# Nanobody designs against a Burkholderiaceae DnaA N-terminal domain-containing protein

The target, possibly one domain of the full protein: MSNLQNPPALNSTSPLGFWDGAIGALSRELSPQQFKTWIQPLTLVSFEESDHSLTVGAPNRFKLDWIKKTFADRFQELASQYFGAPININFVLAVEGVAPRPNINPERGGP

The starting nanobody (VHH): DVQLQASGGGSVQAGGSLRLSCVASQNIPSGSVMGWYRQVPGSQRERVALISGGITLYAGSVEGRFTISRDNAKNSIYLQMNNLKPEDSAVYYCRANTSRNYWGQGTQVTVSS

Co-folded model of the target and the binder:
């Protein structure tokens, strides 16, 4: 009898695995209108593995502020369940066509 | 009610390349997770590559050889597969996770040694 190990895709604790699961969970919890209005416009911006920090982007200030007030705890709960450990979730403004400013201290070399 | 159409499979010798395409029947929001999965008969479907926004994830067995990309204007994702190996032979399925999970019909990739 072969007891071959399942392919390890389910063992990956990755930011896209989390995001994929979170979309699924929220789509079941919210009405279609709420999901379309508040969740669908969100994007996964980045994940910094070194400090377990996940960054989620909202398309404008109004949605950003509302998501931080209304869904931040739920996102944190889902992330803690998925990763099995505390993870930092940051919500930022991610305006279409405007790249986030890099955190760089440019030298004042002139001209 | 999204339909996904996968194409680009075929037969190739080891070391060769193929490019898979998956076209969605309508716009998929950029925050949705799309990706490629593969399945060999008798095994579970395994995750190969995911994309959401500008962030990608690859299975370890394909990292460095495969590249997923997304063209929102064409409602499409692609999988560029380089340096193909016999163990890459499988049916490849595209998937979109929006408010529901949508799957394409699959495209066969066969890599001969």
């Amino acid at each position: 009898m072969s007891n071959l190990q399942n392919p390890p895709a389910l063992n990956s604790t990755s930011p896209l695995g989390f995001w994929d699961g979170a979309i699924g969970a929220l789509s079941r919890e919210l009405s279609p209108q709420q999901f379309k209005t508040w969740i669908q416009p969100l994007t996964l911006v980045s994940f910094e593995e070194s400090d377990h920090s996940l960054t989620v982007g909202a398309p404008n200030r109004f949605k950003l502020d509302w998501i931080k007030k209304t869904f931040a705890d739920r996102f944190q709960e889902l992330a803690s369940q998925y990763f099995g450990a505390p993870i930092n979730i940051n919500f930022v403004l991610a305006v279409e066509g405007v790249a986030p400013r890099p955190n760089i201290n440019p030298e004042r070399g002139g001209p | 009610d999204v339909q996904l159409q996968a194409s680009g499979g075929g037969s190739v010798q080891a070391g060769g390349s193929l490019r898979l395409s998956c076209v969605a029947s309508q716009n998929i929001p950029s925050g949705s997770v799309m990706g490629w999965y593969r399945q060999v008969p008798g095994s579970q479907r395994e995750r190969v590559a995911l994309i959401s926004g500008g962030i990608t994830l690859y299975a370890g067995s394909v990292e460095g050889r495969f590249t997923i990309s997304r063209d929102n204007a064409k409602n499409s994702i692609y999988l560029q597969m380089n340096n193909l190996k016999p163990e890459d032979s499988a049916v490849y399925y595209c998937r979109a996770n929006t408010s529901r999970n949508y799957w394409g019909q699959g495209t066969q990739v066969t890599v001969s040694s």

The site spans helical residues of the target (Leu16, Gly17, Trp19, Asp20, Ile23, Gly24, Ser27, Phe35, Ile39 and Gln40), a strand from Thr43 to Ser46, and the loop residues Ser14, Leu42 and Glu96. Numbering runs sequentially along each chain and follows no antibody scheme.

None of these binders has been made or assayed, and every structure and outcome is computed. Each design is built on and compared with the incumbent, the best so far. The first incumbent is the starting nanobody, which the model cannot place on the target with confidence.

## The three loops and the target's Phe35 and Trp19

The first design has asparagine in place of Ser99, in CDR3, and is predicted to bind more tightly. The complex now has a well-defined arrangement, with Asn99 resting against the target's Phe35. Asparagine reaches farther than serine, and its flat amide can lie against an aromatic ring, which may help settle the loop. This design becomes the incumbent.

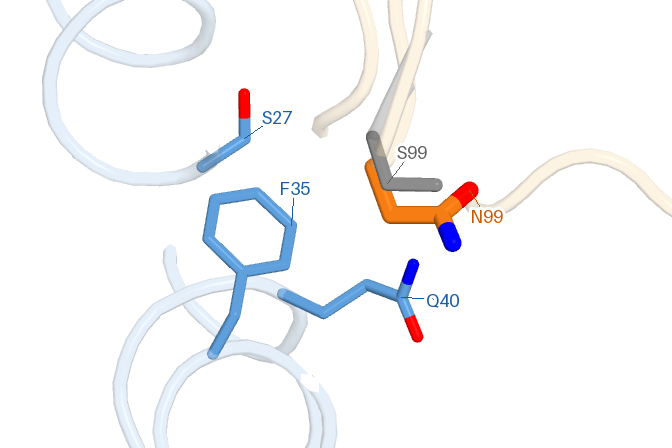
Asparagine in place of Ser99 near Ser27, Phe35 and Gln40, with the old side chain gray, the new one orange and target residues blue. In every panel, a dashed line is a polar contact in that particular model; the description keeps to bonds found in a majority of the models.

Glycine in place of Ala59, in CDR2, makes no appreciable difference to the calculation. Neither residue is in lasting contact with the target, so the missing methyl group probably costs the interface nothing. The incumbent keeps Ala59.

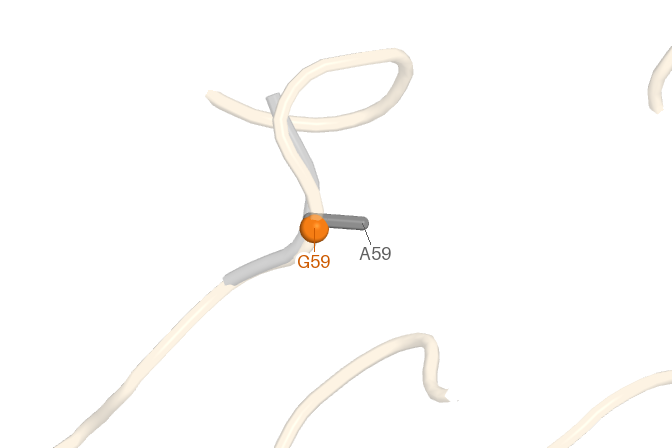
Glycine in place of Ala59, with the old binder laid onto the new pose and no target residue close enough to draw.

With tryptophan in place of Gly31, in CDR1, the nanobody is predicted to bind far more weakly. The backbone of Gly31 hydrogen-bonds to the target's Trp19, whereas the variant has no reliable placement. A loop that approaches this closely may lack room for an indole, or may need a backbone shape that only glycine adopts easily. Gly31 stays.

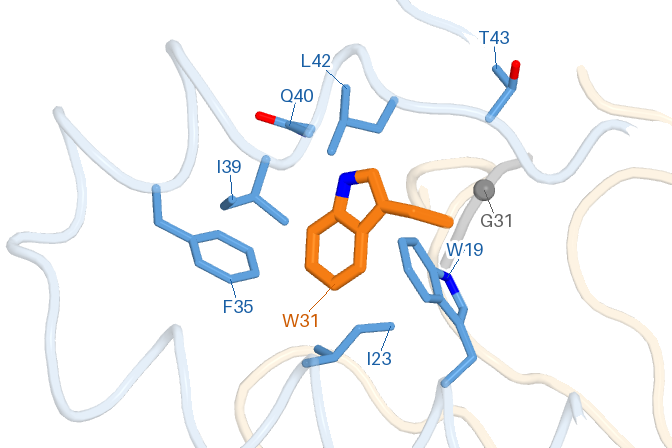
Tryptophan in place of Gly31, with the target's Trp19, Ile23, Phe35, Ile39, Gln40, Leu42 and Thr43.

The next design combines isoleucine in place of Gly31, proline in place of Leu50 and lysine in place of Ser52, and it is far inferior by the score. In the incumbent, Gly31 bonds to the target's Trp19, Leu50 lies against its Leu16, and Ser52 grazes both. The variant cannot be docked with confidence. Bulk at 31, a constrained backbone at 50 and a charge beside hydrophobic residues are all plausible causes. They cannot be separated here, and none of the substitutions is kept.

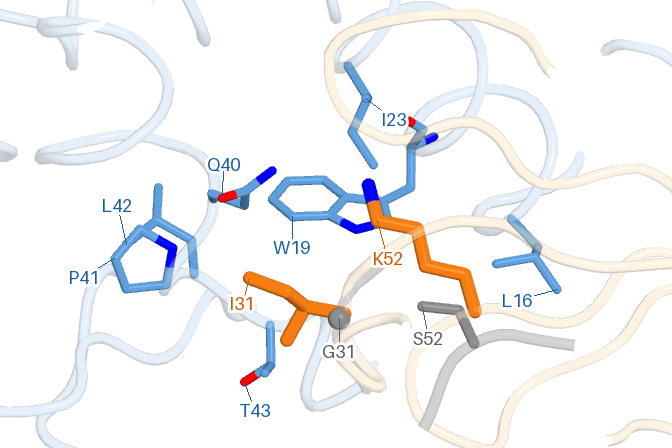
Isoleucine in place of Gly31 and lysine in place of Ser52, laid onto the earlier pose near the target's Leu16, Trp19, Ile23 and Gln40 to Thr43.

Phenylalanine in place of Ser52, on its own, is strongly disfavored by the calculation. The light contact of serine with the target's Leu16 and Trp19 might suggest a gap for a hydrophobic ring, yet the model no longer settles on a complex. The space is probably too small for a large side chain, so Ser52 remains.

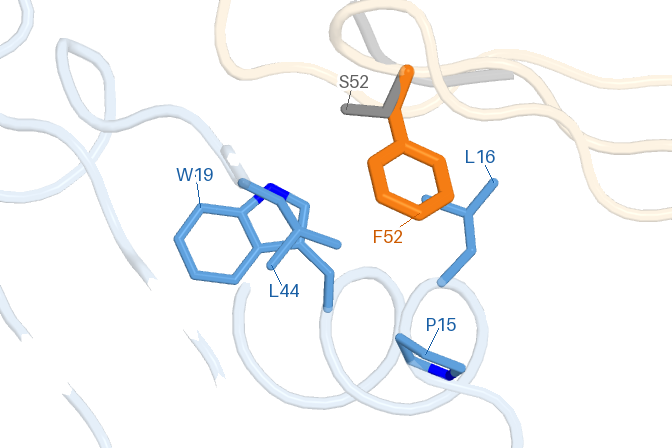
Phenylalanine in place of Ser52, laid onto the earlier pose beside the target's Pro15, Leu16, Trp19 and Leu44.

## The helix face at the target's Asp20 and Ile23

Serine in place of Asn97, in CDR3, is predicted to bind much worse. Asn97 hydrogen-bonds to both the side chain and the backbone of the target's Asp20, and leans on Ile23. With serine, the nanobody's position becomes uncertain. A short hydroxyl presumably cannot span the partners that the amide reaches, and the substitution is dropped.

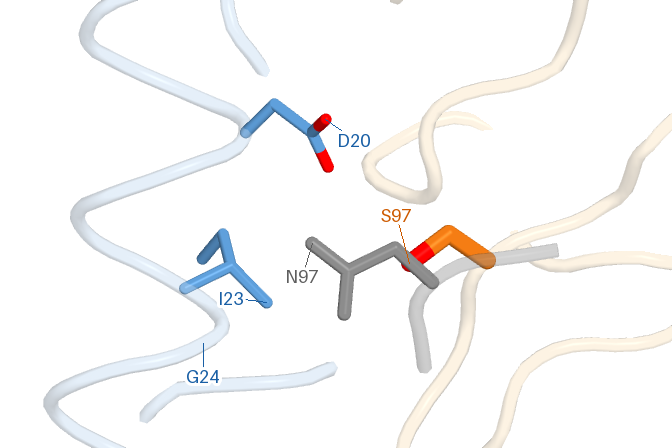
Serine in place of Asn97, with the target's Asp20, Ile23 and Gly24.

A design with threonine in place of Ser32, in CDR1, is far less likely to bind, by the model. Ser32 only brushes the target's Ile23, yet one added methyl group leaves no dependable pose. The contacts do not explain so large an effect, though branching next to the backbone may disturb the loop. The incumbent is unchanged.

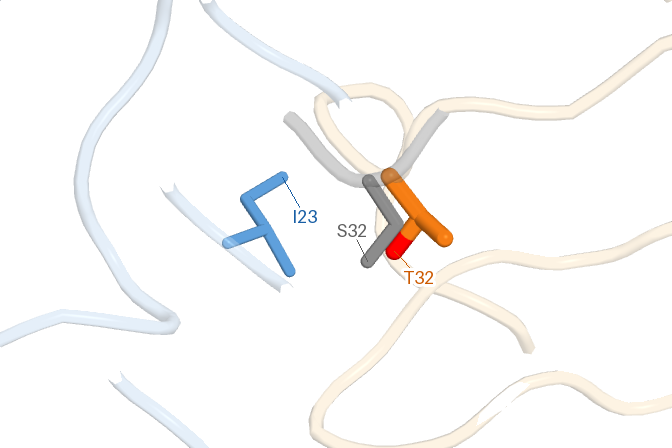
Threonine in place of Ser32, laid onto the earlier pose next to the target's Ile23.

Tyrosine in place of Asn97 is predicted to bind far more weakly. The asparagine's hydrogen bonds to the target's Asp20 give way to a complex the model cannot resolve. Since a smaller and a larger polar residue both fare badly, the length and geometry of the amide seem to matter. Asn97 is retained.

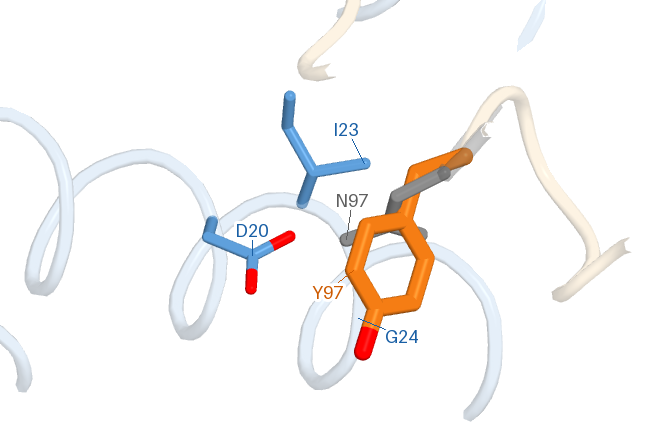
Tyrosine in place of Asn97, laid onto the earlier pose by the target's Asp20, Ile23 and Gly24.

## CDR2 at the target's Leu16, and CDR1 at the rim

Tryptophan in place of Ile51, in CDR2, is inferior by the score. Ile51 has only a glancing contact with the target's Leu16, and the variant's placement is uncertain. In nanobodies this residue usually points into the fold, so tryptophan may distort the loop more than it adds to the interface. Ile51 stays.

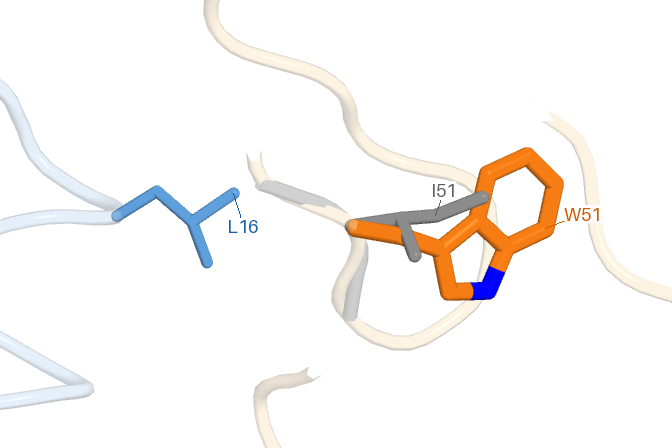
Tryptophan in place of Ile51, laid onto the earlier pose near the target's Leu16.

With aspartate in place of Leu57, also in CDR2, the design is predicted to bind much more tightly. Leu57 lies against the target's Ser14 and Leu16. Asp57 keeps the contact with Leu16 and adds a hydrogen bond to Ser14, so the likely benefit is a polar partner for a serine that previously faced a hydrocarbon. This design, carrying Asn99 and Asp57, is the new incumbent.

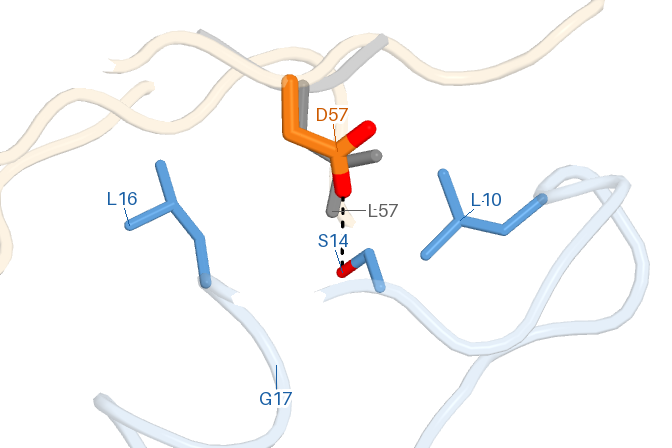
Aspartate in place of Leu57, with the target's Leu10, Ser14, Leu16 and Gly17.

Valine in place of Ile51, alanine in place of Ser52 and methionine in place of Ile55 are together disfavored by the calculation. Val51 still skims the target's Leu16, as does Ala52, which no longer reaches Trp19. Met55 keeps the isoleucine's contacts with the target's Leu16, Leu44, Val45 and Ser46 and extends to Pro15. Elsewhere, the binder's Arg47 leaves the target's Leu10. No single substitution can be blamed, but the wider reach of methionine does not make up for whatever is lost. All three are discarded.

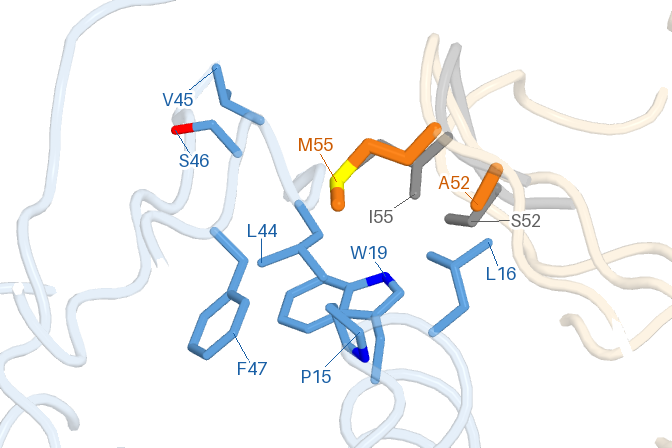
Methionine in place of Ile55 and alanine in place of Ser52, with the target's Pro15, Leu16, Trp19 and Leu44 to Phe47.

Isoleucine in place of Ser30, in CDR1, is predicted to bind about as well as the incumbent. The pose shifts, and a faint contact with the target's Thr43 is exchanged for packing against its Glu96. The binder's Arg47 again loses the target's Leu10. These changes may offset one another, or may simply matter little. The incumbent stands.

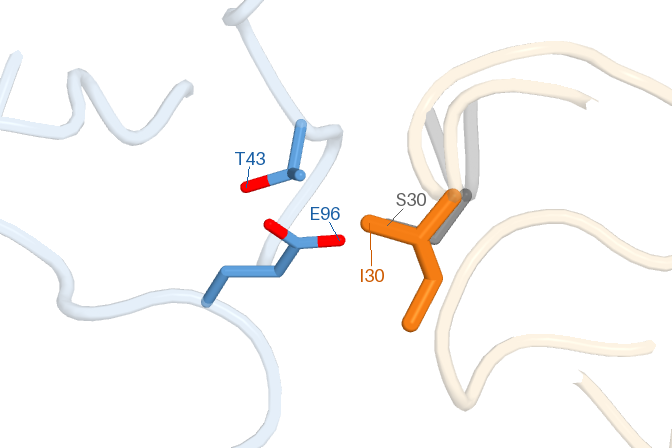
Isoleucine in place of Ser30, with the target's Thr43 and Glu96.

Histidine in place of Leu50 leaves the score essentially level. Both side chains sit against the target's Leu16, which suggests that the face of an imidazole can cover this spot about as well as leucine does. With nothing gained, Leu50 is kept.

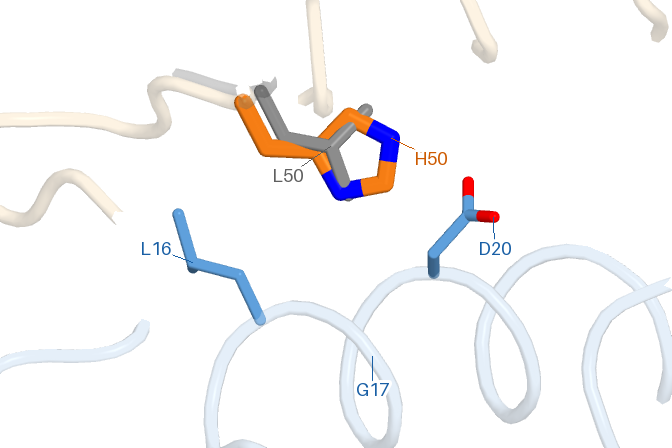
Histidine in place of Leu50, with the target's Leu16, Gly17 and Asp20.

Tyrosine in place of Asp57 makes the design much less likely to bind, by the model. The ring spreads across the target's Leu10, Ser14 and Leu16, but the hydrogen bond to Ser14 disappears. Leucine and tyrosine both pack here and both fall well short of aspartate, so the polar interaction appears to count for more than covered surface. Asp57 stays.

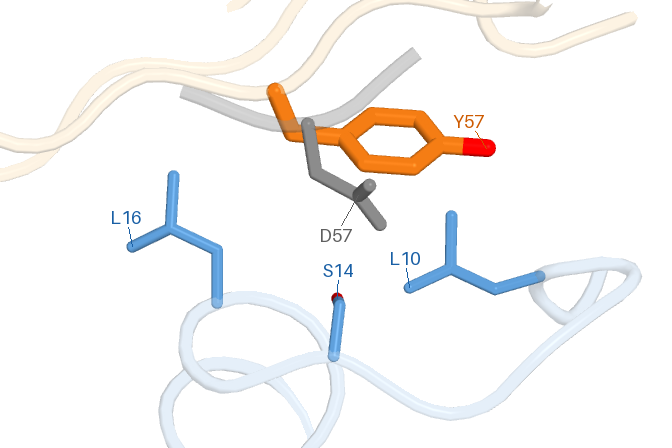
Tyrosine in place of Asp57, with the target's Leu10, Ser14 and Leu16.

## CDR1 and CDR3 around the target's Ile23, Phe35 and Gln40

A design with leucine in place of Ser30, methionine in place of Ser32 and isoleucine in place of Thr98 is superior by the score. Where Ser32 just reached the target's Ile23, Met32 nestles against Ile23, Phe35 and Gln40. Leu30 trades a slight contact with the target's Thr43 for one with Glu96. Ile98 keeps the threonine's light contacts with the target's Ile23, Phe35 and Gln40 and adds Ser27.

Methionine shows the clearest structural change, and its long, unbranched chain may reach this largely hydrophobic patch in a way threonine cannot. Even so, the gain belongs to the three substitutions jointly, and all pass into the new incumbent.

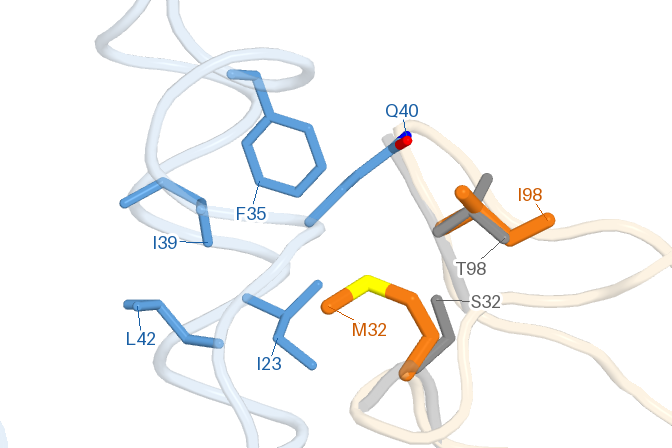
Methionine in place of Ser32 and isoleucine in place of Thr98, with the target's Ile23, Phe35, Ile39, Gln40 and Leu42.

Threonine in place of Asn99 is predicted to bind far worse. Thr99 makes no persistent contact with the target, and the binder's Met32 also loses touch with the target's Phe35. Asn99 therefore seems to support the neighboring packing as well as its own, which the shorter serine and threonine apparently cannot do. Asn99 remains.

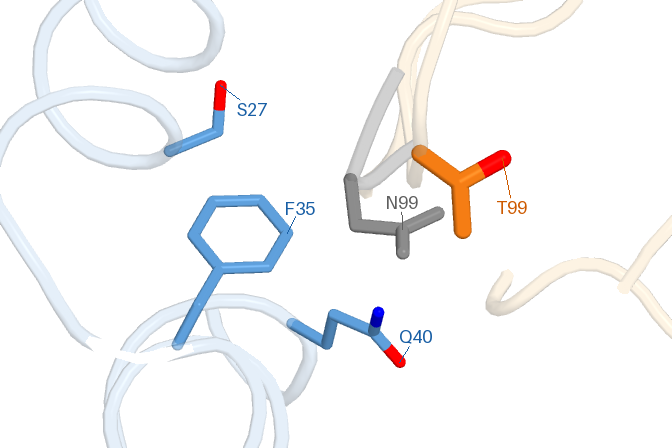
Threonine in place of Asn99, with the target's Ser27, Phe35 and Gln40.

The calculation heavily disfavors the combination of leucine in place of Met32, methionine in place of Leu50 and threonine in place of Asn97. Leu32 holds on to the target's Ile23 but misses Phe35 and Gln40, while Met50 still covers Leu16. Thr97 touches the target's Asp20 and bonds to its side chain, but no longer to its backbone. The losses at 32 and 97 are both credible causes, and the latter agrees with the earlier substitutions of Asn97. None of these changes is adopted.

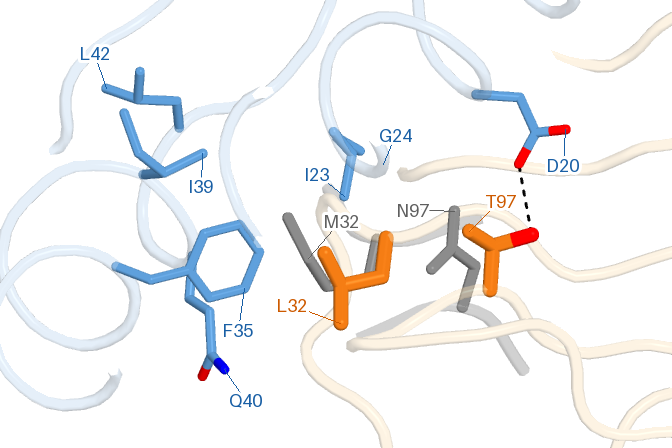
Leucine in place of Met32 and threonine in place of Asn97, with the target's Asp20, Ile23, Gly24, Phe35, Ile39, Gln40 and Leu42.

With serine in place of Gly31, the nanobody is predicted to bind much more weakly. Ser31 preserves the backbone hydrogen bond to the target's Trp19, gains one to the backbone of Gln40, and touches Thr43. These contacts do not account for the drop. As even a small side chain is costly, the loop may depend on glycine's conformational freedom or its very close approach. Gly31 is kept.

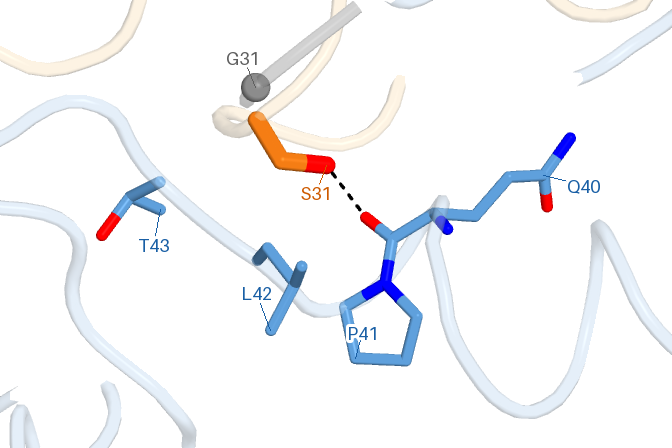
Serine in place of Gly31, with the target's Gln40, Pro41, Leu42 and Thr43.

## The whole interface

The best design overall carries Leu30, Met32, Asp57, Ile98 and Asn99. It is predicted to bind far better than the starting nanobody, and its interface is modelled with confidence.

Its sequence: DVQLQASGGGSVQAGGSLRLSCVASQNIPLGMVMGWYRQVPGSQRERVALISGGITDYAGSVEGRFTISRDNAKNSIYLQMNNLKPEDSAVYYCRANINRNYWGQGTQVTVSS

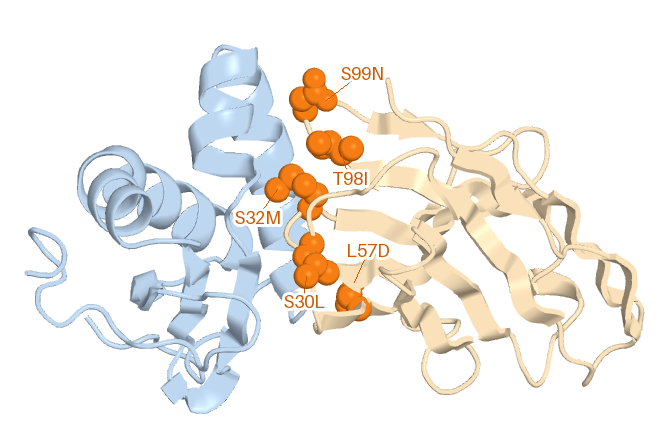
The final complex, with the target pale blue, the binder pale orange and the side chains that differ from the start as orange spheres.

The predictions favor precise polar partners for the target's Asp20 and Ser14. Asparagine at binder position 97 engages both the side chain and the backbone of Asp20, and a short carboxylate at 57 bonds to Ser14. The binder's Arg95 forms a salt bridge with Asp20 and its Val33 lies against Trp19 and Asp20, though neither was varied.

Around these, the modelled interface rests on closely fitted packing. Binder residues Leu50, Ser52 and Ile55 cover the target's Leu16, with Ile55 extending to Leu44 and Val45. The patch formed by the target's Ile23, Phe35 and Gln40 is best served by asparagine at 99 and by methionine at 32, the latter favored in company with Leu30 and Ile98. Position 31 calls for glycine, whose backbone bonds to the target's Trp19.

The calculations tolerate isoleucine at 30, histidine at 50 and glycine at 59. They argue against side chains at 31, large rings at 51, 52 and 57, threonine at 32 or 99, and replacing the amide at 97. On this target, added contact alone is a poor guide to predicted binding, and the favored side chains are those whose length and polarity match the surface they face.